User: The target is a response regulator from Mucispirillum: MEAKKILVITNDDDVFAKLHFEFDANKYMLQRVSNPLLSVEVLNNNDYYAVVADLSMKEIYMVDMLNNIGFIHTNMPVVLLSSNITADDILLTYEFGFLEILPKDYKKGEVRKLIEEAVVNK

The starting nanobody, numbered sequentially along the chain: EVQLVESGGGLVQPGGSLRLSCAASDYPPRFRVLGWYRQAPGKGREFVAAIYRSGNTYYADSVKGRFTISRDNSKNTVYLQMNSLRAEDTAVYYCAAREAGSRGESYWGQGTQVTVSS

Here is the predicted structure of the unmutated complex.
Amino acid sequence: MEAKKILVITNDDDVFAKLHFEFDANKYMLQRVSNPLLSVEVLNNNDYYAVVADLSMKEIYMVDMLNNIGFIHTNMPVVLLSSNITADDILLTYEFGFLEILPKDYKKGEVRKLIEEAVVNK
Amino acid sequence: EVQLVESGGGLVQPGGSLRLSCAASDYPPRFRVLGWYRQAPGKGREFVAAIYRSGNTYYADSVKGRFTISRDNSKNTVYLQMNSLRAEDTAVYYCAAREAGSRGESYWGQGTQVTVSS
Repeated sequence: MEAKKILVITNDDDVFAKLHFEFDANKYMLQRVSNPLLSVEVLNNNDYYAVVADLSMKEIYMVDMLNNIGFIHTNMPVVLLSSNITADDILLTYEFGFLEILPKDYKKGEVRKLIEEAVVNK
Repeated sequence: EVQLVESGGGLVQPGGSLRLSCAASDYPPRFRVLGWYRQAPGKGREFVAAIYRSGNTYYADSVKGRFTISRDNSKNTVYLQMNSLRAEDTAVYYCAAREAGSRGESYWGQGTQVTVSS
């Protein structure tokens, strides 16, 4: 029985730690990537249950990474995090059908609930 | 297919209020967000407000503090309460919904006109 893999795209240690404690280690395995370009490669070579992407990284390649997820991984559950949610960020959820965008100080458990709800409601 | 029908637009004086409604024919769990966009003559479509299935709400900076989005789940209806209206708020207001996934559909209503004029 293999743990369900969650890809976490962030350079923020606090974001990763919060997510790590939110997901049951007996059921989930969180994998962190800090470089958006590496996320494209790992998504193409691995099966992930969901993606959590931190838009606050402000990396030049973040748009390319989001386009790749939306274009190639059409049914991937994706939750976005941001320290400052903008109108353009909301448009990304419309353009690519991501689950939701949340502030980085979201309530503990909210990301896990969104991802689990998405799978049950297929 | 899901149909969105807007209502509540009209002519109002500056400083006045309007409440827009968007009735959805269905709102199954695969729909993650409902929102309002607007388009003024000769301008592109502009984000106004959104409410996610979680209940979280978001607003464009230009309307924060004046507009409130809310949802009545028993009626599959989303509301936009617009207070302290300004001439700049004049536009056709569209309700929009988005299914999860990149292959999901976006649904748009036909729009309702809001005109703010003295």

All structures and outcomes here are computed predictions, not laboratory measurements.

The first variant combines Y58H and S102D. In the binder's CDR2, Y58 packs against target I85 and I90 and hydrogen-bonds to the I101 backbone. In CDR3, S102 touches target G70 and T74 and bonds to the backbone at G70 and F96. Is complex formation predicted to be favoured or disfavoured?

Reply: Disfavoured, so the starting sequence remains the working design. No reliable pose emerges, and either substitution could be responsible.

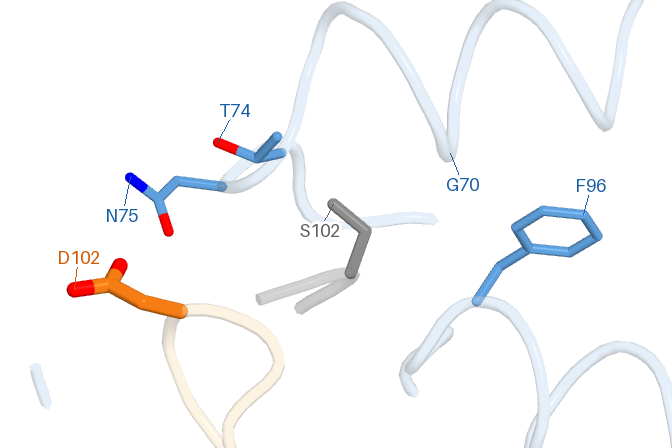
S102D, laid onto the earlier pose near target G70, T74 and F96, with the old side chain gray, the new one orange and target residues blue. The close-ups each come from a single predicted structure, whose polar contacts are dashed; some don't hold up in repeat predictions, and the text doesn't count them.

User: In CDR1, R32 rests against target L99. What is the expected binding outcome of R32P?

Reply: Probably diminished binding, with no dependable placement. Proline restricts the backbone and may distort the loop.

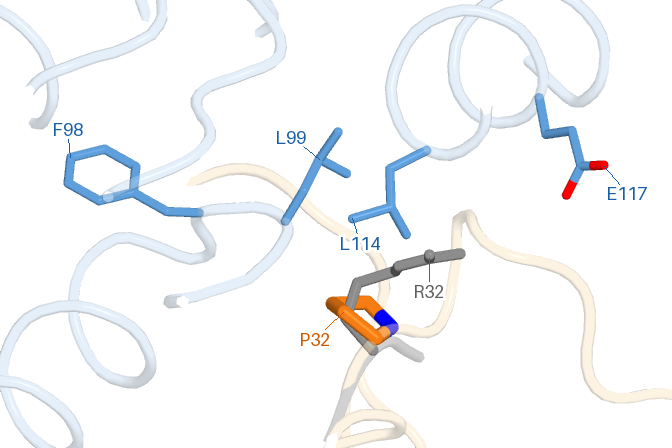
R32P beside target F98, L99 and E117.

User: Binder S54, in CDR2, hydrogen-bonds to target E100, and R103, in CDR3, touches target T74. How does S54G with R103K fare in the predictions?

Reply: It fares worse, and its position is uncertain. Glycine removes the hydroxyl that could bond to E100, but the lysine's effect cannot be separated from that.

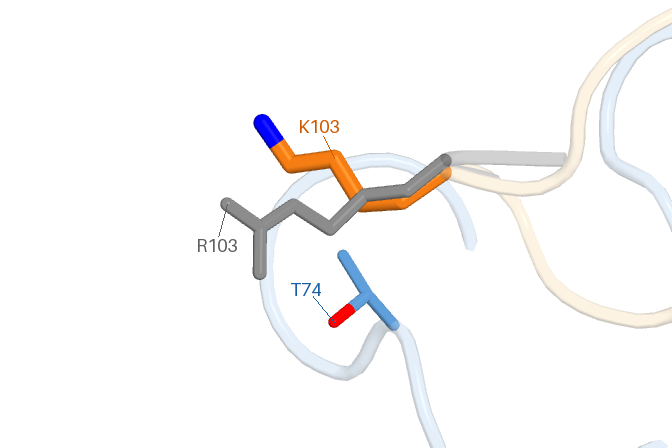
R103K beside target T74.

User: Next come P29L and Y58R. CDR1's P29 touches target N121, while binder Y58 meets target I85, I90 and I101. Statement: this pair would impair predicted recognition. True?

Reply: True, recognition would be impaired, and no convincing complex forms. Losing proline's rigidity or putting a charge beside the isoleucines could each contribute.

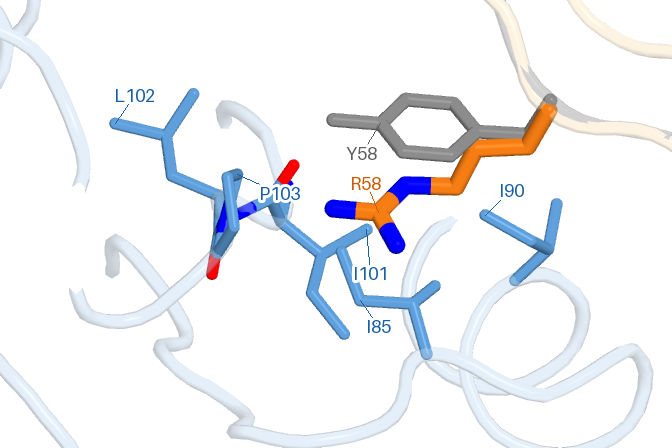
Y58R, laid onto the earlier pose near target I85, I90 and I101.

User: CDR1's L34 only grazes target Y94. Does L34D favour or disfavour the modelled complex?

Reply: It disfavours it, leaving the pose unresolved. So faint a contact explains little. This position usually faces a nanobody's core, where a charge could disturb the fold.

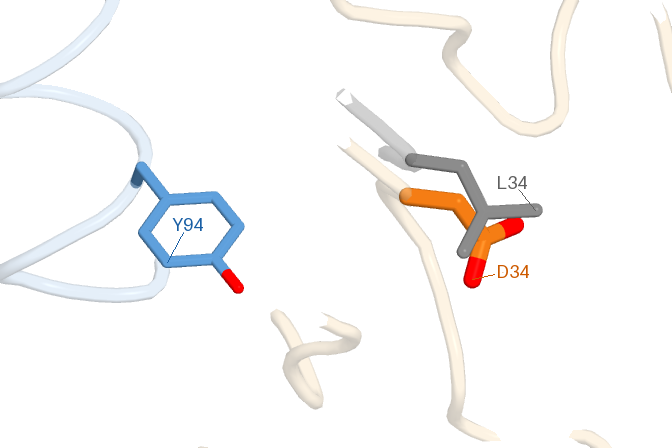
L34D near target Y94.

User: CDR3's G101 makes a backbone hydrogen bond with target G97. What is expected of G101L?

Reply: Probably improved binding, and this becomes the working design. The leucine keeps the backbone bond and adds packing against target N75 and P77, apparently covering surface that glycine leaves bare.

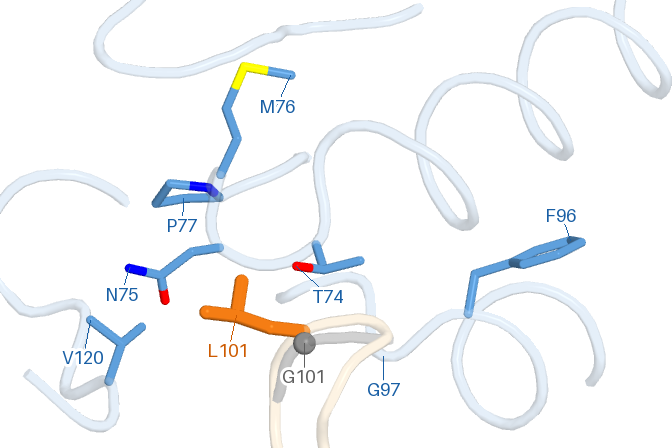
G101L with target N75, P77 and G97.

User: Binder Y58 still lies against target I85 and I90 and bonds to the I101 backbone. How does Y58K compare with the working design?

Reply: It is predicted to fare much worse, with no trustworthy pose. A flexible, charged lysine probably cannot replace a flat ring on this hydrophobic patch.

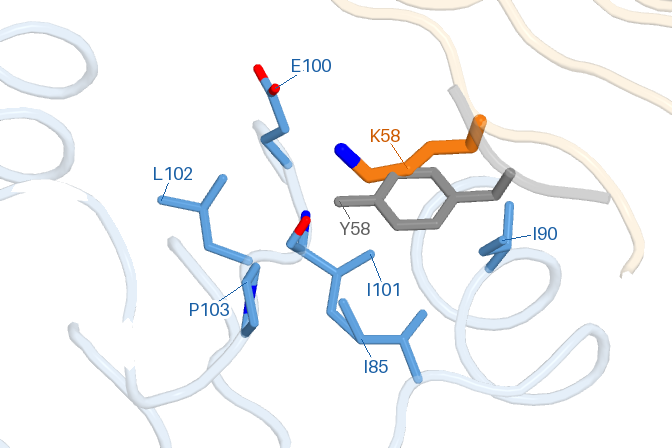
Y58K near target I85, I90 and I101.

User: CDR3's A100 just brushes target G97 and L99. Statement: A100R would impair predicted recognition. True?

Reply: True, and severely. The binder finds no settled position. Alanine's slight contacts don't account for that, though arginine may be too bulky here.

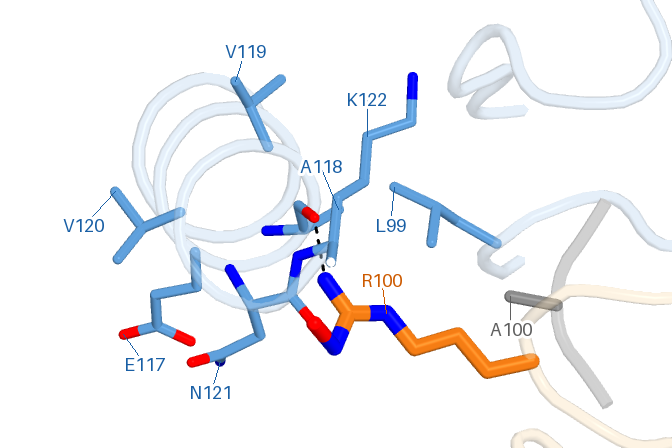
A100R near target L99, E117 and N121.

User: CDR2's Y52 packs against target I90 and E100 and hydrogen-bonds to T93. Is the computed complex favoured or disfavoured by Y52V?

Reply: Strongly disfavoured, with no credible pose. Valine is probably too short to span those residues, and it has no hydroxyl.

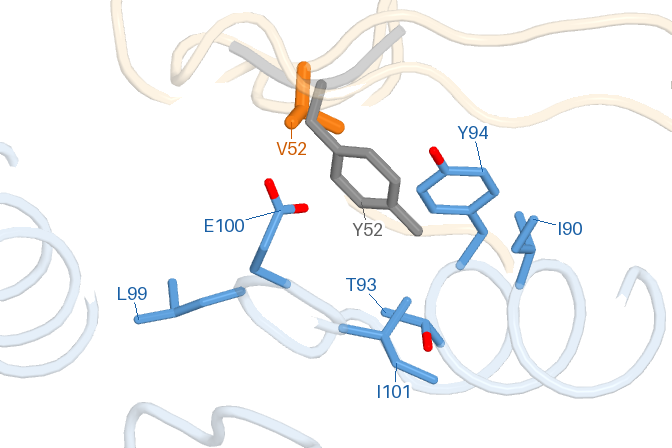
Y52V near target I90, T93 and E100.

User: Both binder tyrosines touch target I90, with Y52 bonding to target T93 and Y58 to the I101 backbone. What is the expected outcome of Y52F with Y58F?

Reply: Probably greatly diminished binding, and the placement becomes unreliable. Both rings remain, which suggests that at least one hydroxyl matters, without showing which.

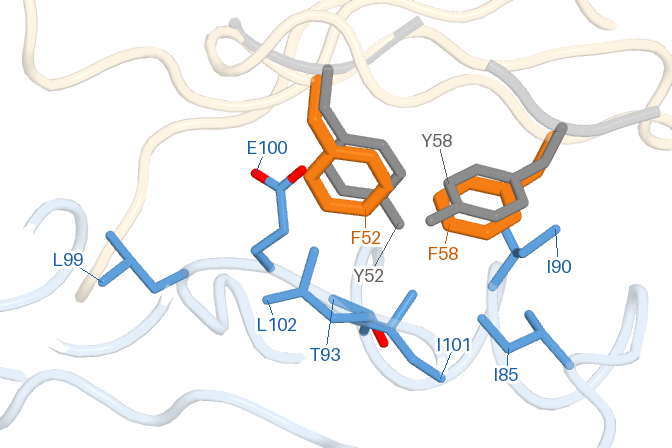
Y52F and Y58F near target I90, T93 and I101.

User: Binder S54 hydrogen-bonds to target E100. How does S54R fare in the predictions?

Reply: Far worse, with no clear binding arrangement. Arginine might seem a natural partner for glutamate, but this spot appears to suit a short hydrogen-bond donor.

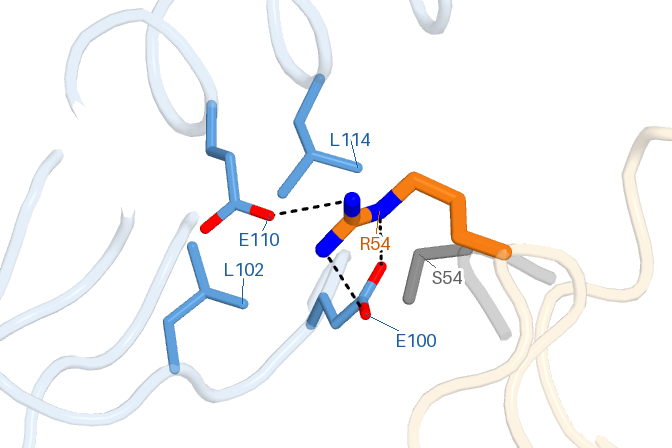
S54R near target E100, E110 and L114.

User: Binder S102 sits against target G70 and bonds to the backbone at G70 and F96. Statement: S102Q would impair predicted recognition. True?

Reply: Not true; recognition would improve, and the working design takes on Q102. It bonds to the target backbone at I69, H73, T74 and M76, and packs against G70, T74, F96 and F98. The longer amide seems to reach backbone groups that serine cannot. Elsewhere, binder A97 replaces G35 in bonding to target Y94, and binder Y52 loses target I90 and T93.

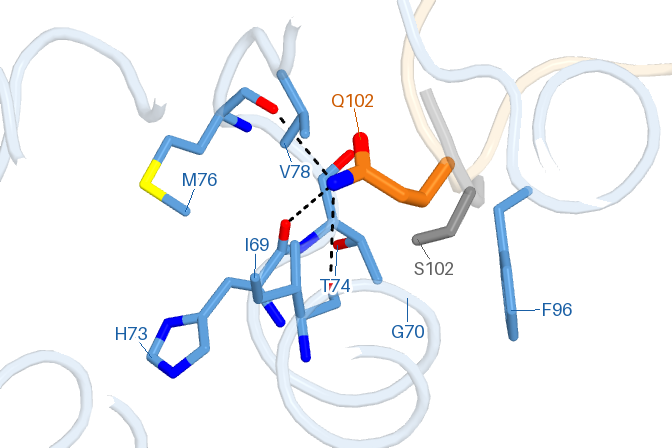
S102Q among target I69, G70, H73, T74 and M76.

User: In CDR2, Y52 now packs only against target E100, and N56 hydrogen-bonds to target E100 and E110. Do Y52F and N56S together favour or disfavour the modelled complex?

Reply: They heavily disfavour it, and no firm pose remains. Serine may be too short to bridge the glutamates, but the missing tyrosine hydroxyl could also matter.

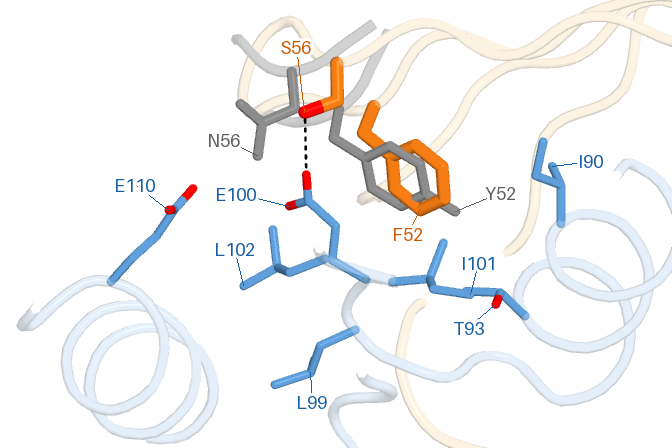
Y52F and N56S near target E100 and E110.

User: Binder Y58 packs against target I85 and I90 and now bonds to E100 as well as the I101 backbone. What is expected of Y58L?

Reply: Probably diminished binding. Leucine keeps the I90 contact but loses I85 and both hydrogen bonds, although binder R32 gains a salt bridge to target E100. Hydrophobicity alone seems insufficient here.

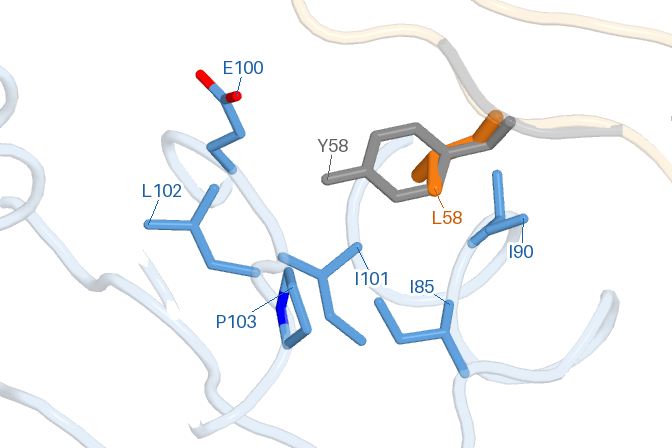
Y58L near target I85, I90, E100 and I101.

User: Binder Y52 lies against target E100. How does Y52R compare with the working design?

Reply: It is predicted to fare far worse, with no dependable pose. Despite the nearby negative charge, the site seems to prefer tyrosine's shape, something that one contact doesn't fully explain.

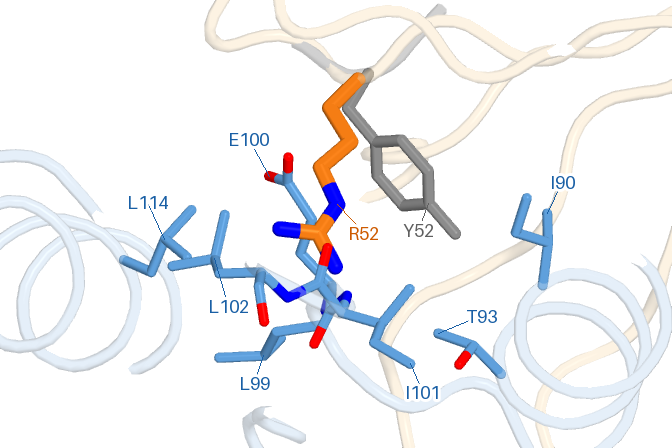
Y52R, laid onto the earlier pose near target I90, L99 and E100.

User: Binder R32 touches target L99 and now forms a salt bridge with E117. Statement: R32N would impair predicted recognition. True?

Reply: Not true; recognition would improve greatly, making this the working design. Asparagine still touches target L99 and bonds to the backbone of F98 and L99. A short amide anchored there may be worth more than a flexible salt bridge, and unlike proline it can donate hydrogen bonds. Among other shifts, binder R30 bonds to target N121 and binder Y52 regains T93, while binder Y37 loses target L91.

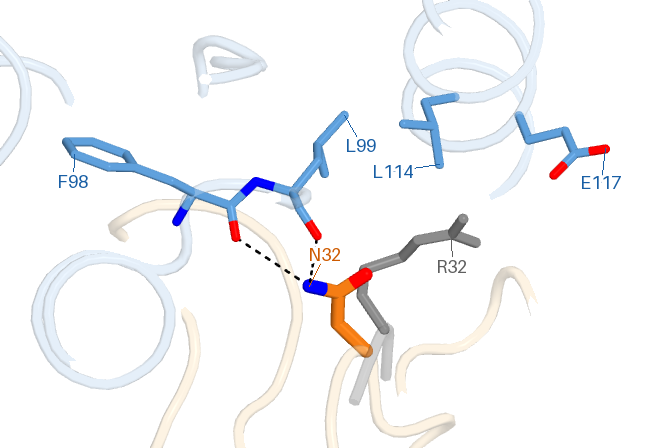
R32N with target F98, L99 and E117.

User: Binder Q102 now packs against target G70, H73 and T74 and bonds to the backbone at T74, N75, M76 and F96. Is predicted complex formation favoured or disfavoured by Q102L?

Reply: Sharply disfavoured. Leucine packs against target I69, G70, V78 and F98, but the position's hydrogen bonds vanish. Binder L101 also loses target P77, and binder R103 its backbone bond to target T74. The polar bonds probably hold this loop in place.

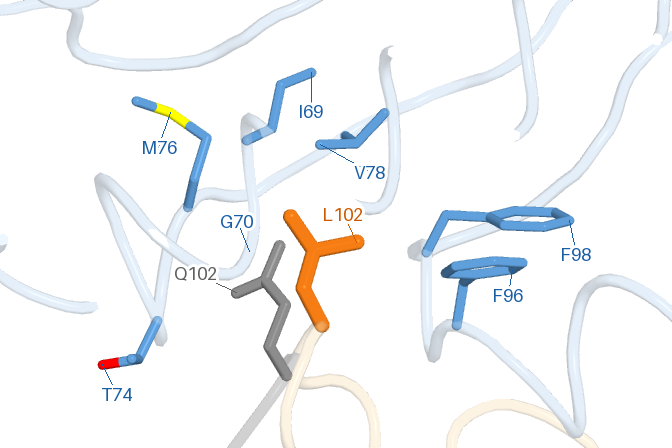
Q102L among target I69, G70, V78 and F98.

User: CDR1's G35 bonds through its backbone to target Y94, while CDR3's R103 packs against target T74 and shares a backbone bond with it. What is the expected outcome of G35L with R103D?

Reply: Probably improved binding, and both join the working design. L35 packs against target Y94, whose hydrogen bond passes to binder A97, and D103 keeps both T74 contacts. Binder F47 gains target L91, while binder Y37 loses Y94 and Y52 trades T93 for L99. The leucine's packing may help, but neither substitution can be credited alone.

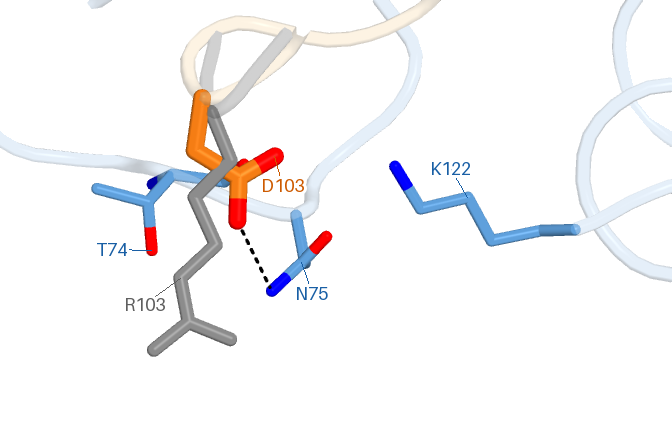
R103D near target T74, N75 and K122.

User: Which design is best overall?

Reply: The one carrying R32N, G35L, G101L, S102Q and R103D, which is predicted to bind far better than the start, with a confidently modelled interface: EVQLVESGGGLVQPGGSLRLSCAASDYPPRFNVLLWYRQAPGKGREFVAAIYRSGNTYYADSVKGRFTISRDNSKNTVYLQMNSLRAEDTAVYYCAAREALQDGESYWGQGTQVTVSS

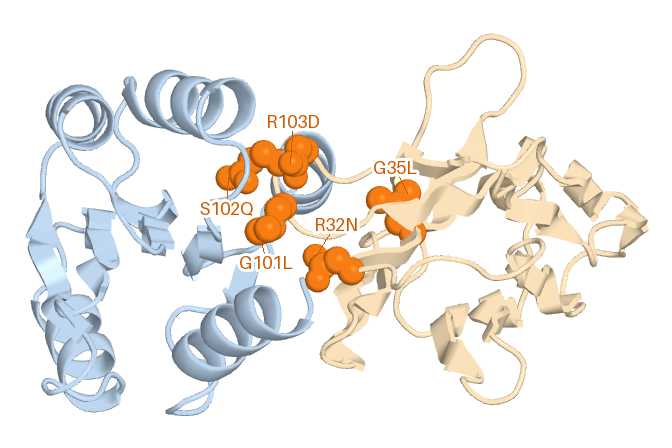
The final complex, with the target pale blue, the binder pale orange and the changed side chains as orange spheres.

User: What does this target want from a binder?

Reply: The predictions favour hydrophobic packing combined with well-placed hydrogen bonds, many to the target's backbone. Binder V33, L35, F47 and R98 cover the target helix carrying A87, I90, L91 and Y94. Leucine at binder 101 adds packing near target P77. Neutral amides suit two positions: asparagine at 32 for the target's L99 backbone, and glutamine at 102 for its H73 to M76 loop.

In CDR2, the predictions favour keeping tyrosines at 52 and 58, with the small polar S54 and N56 around target E100 and E110, though N56 is never changed alone. They disfavour long positive side chains at binder 52, 54, 58 and 100, proline at 32, aspartate at 34, and trading the side chains at 52, 58 or 102 for purely hydrophobic ones.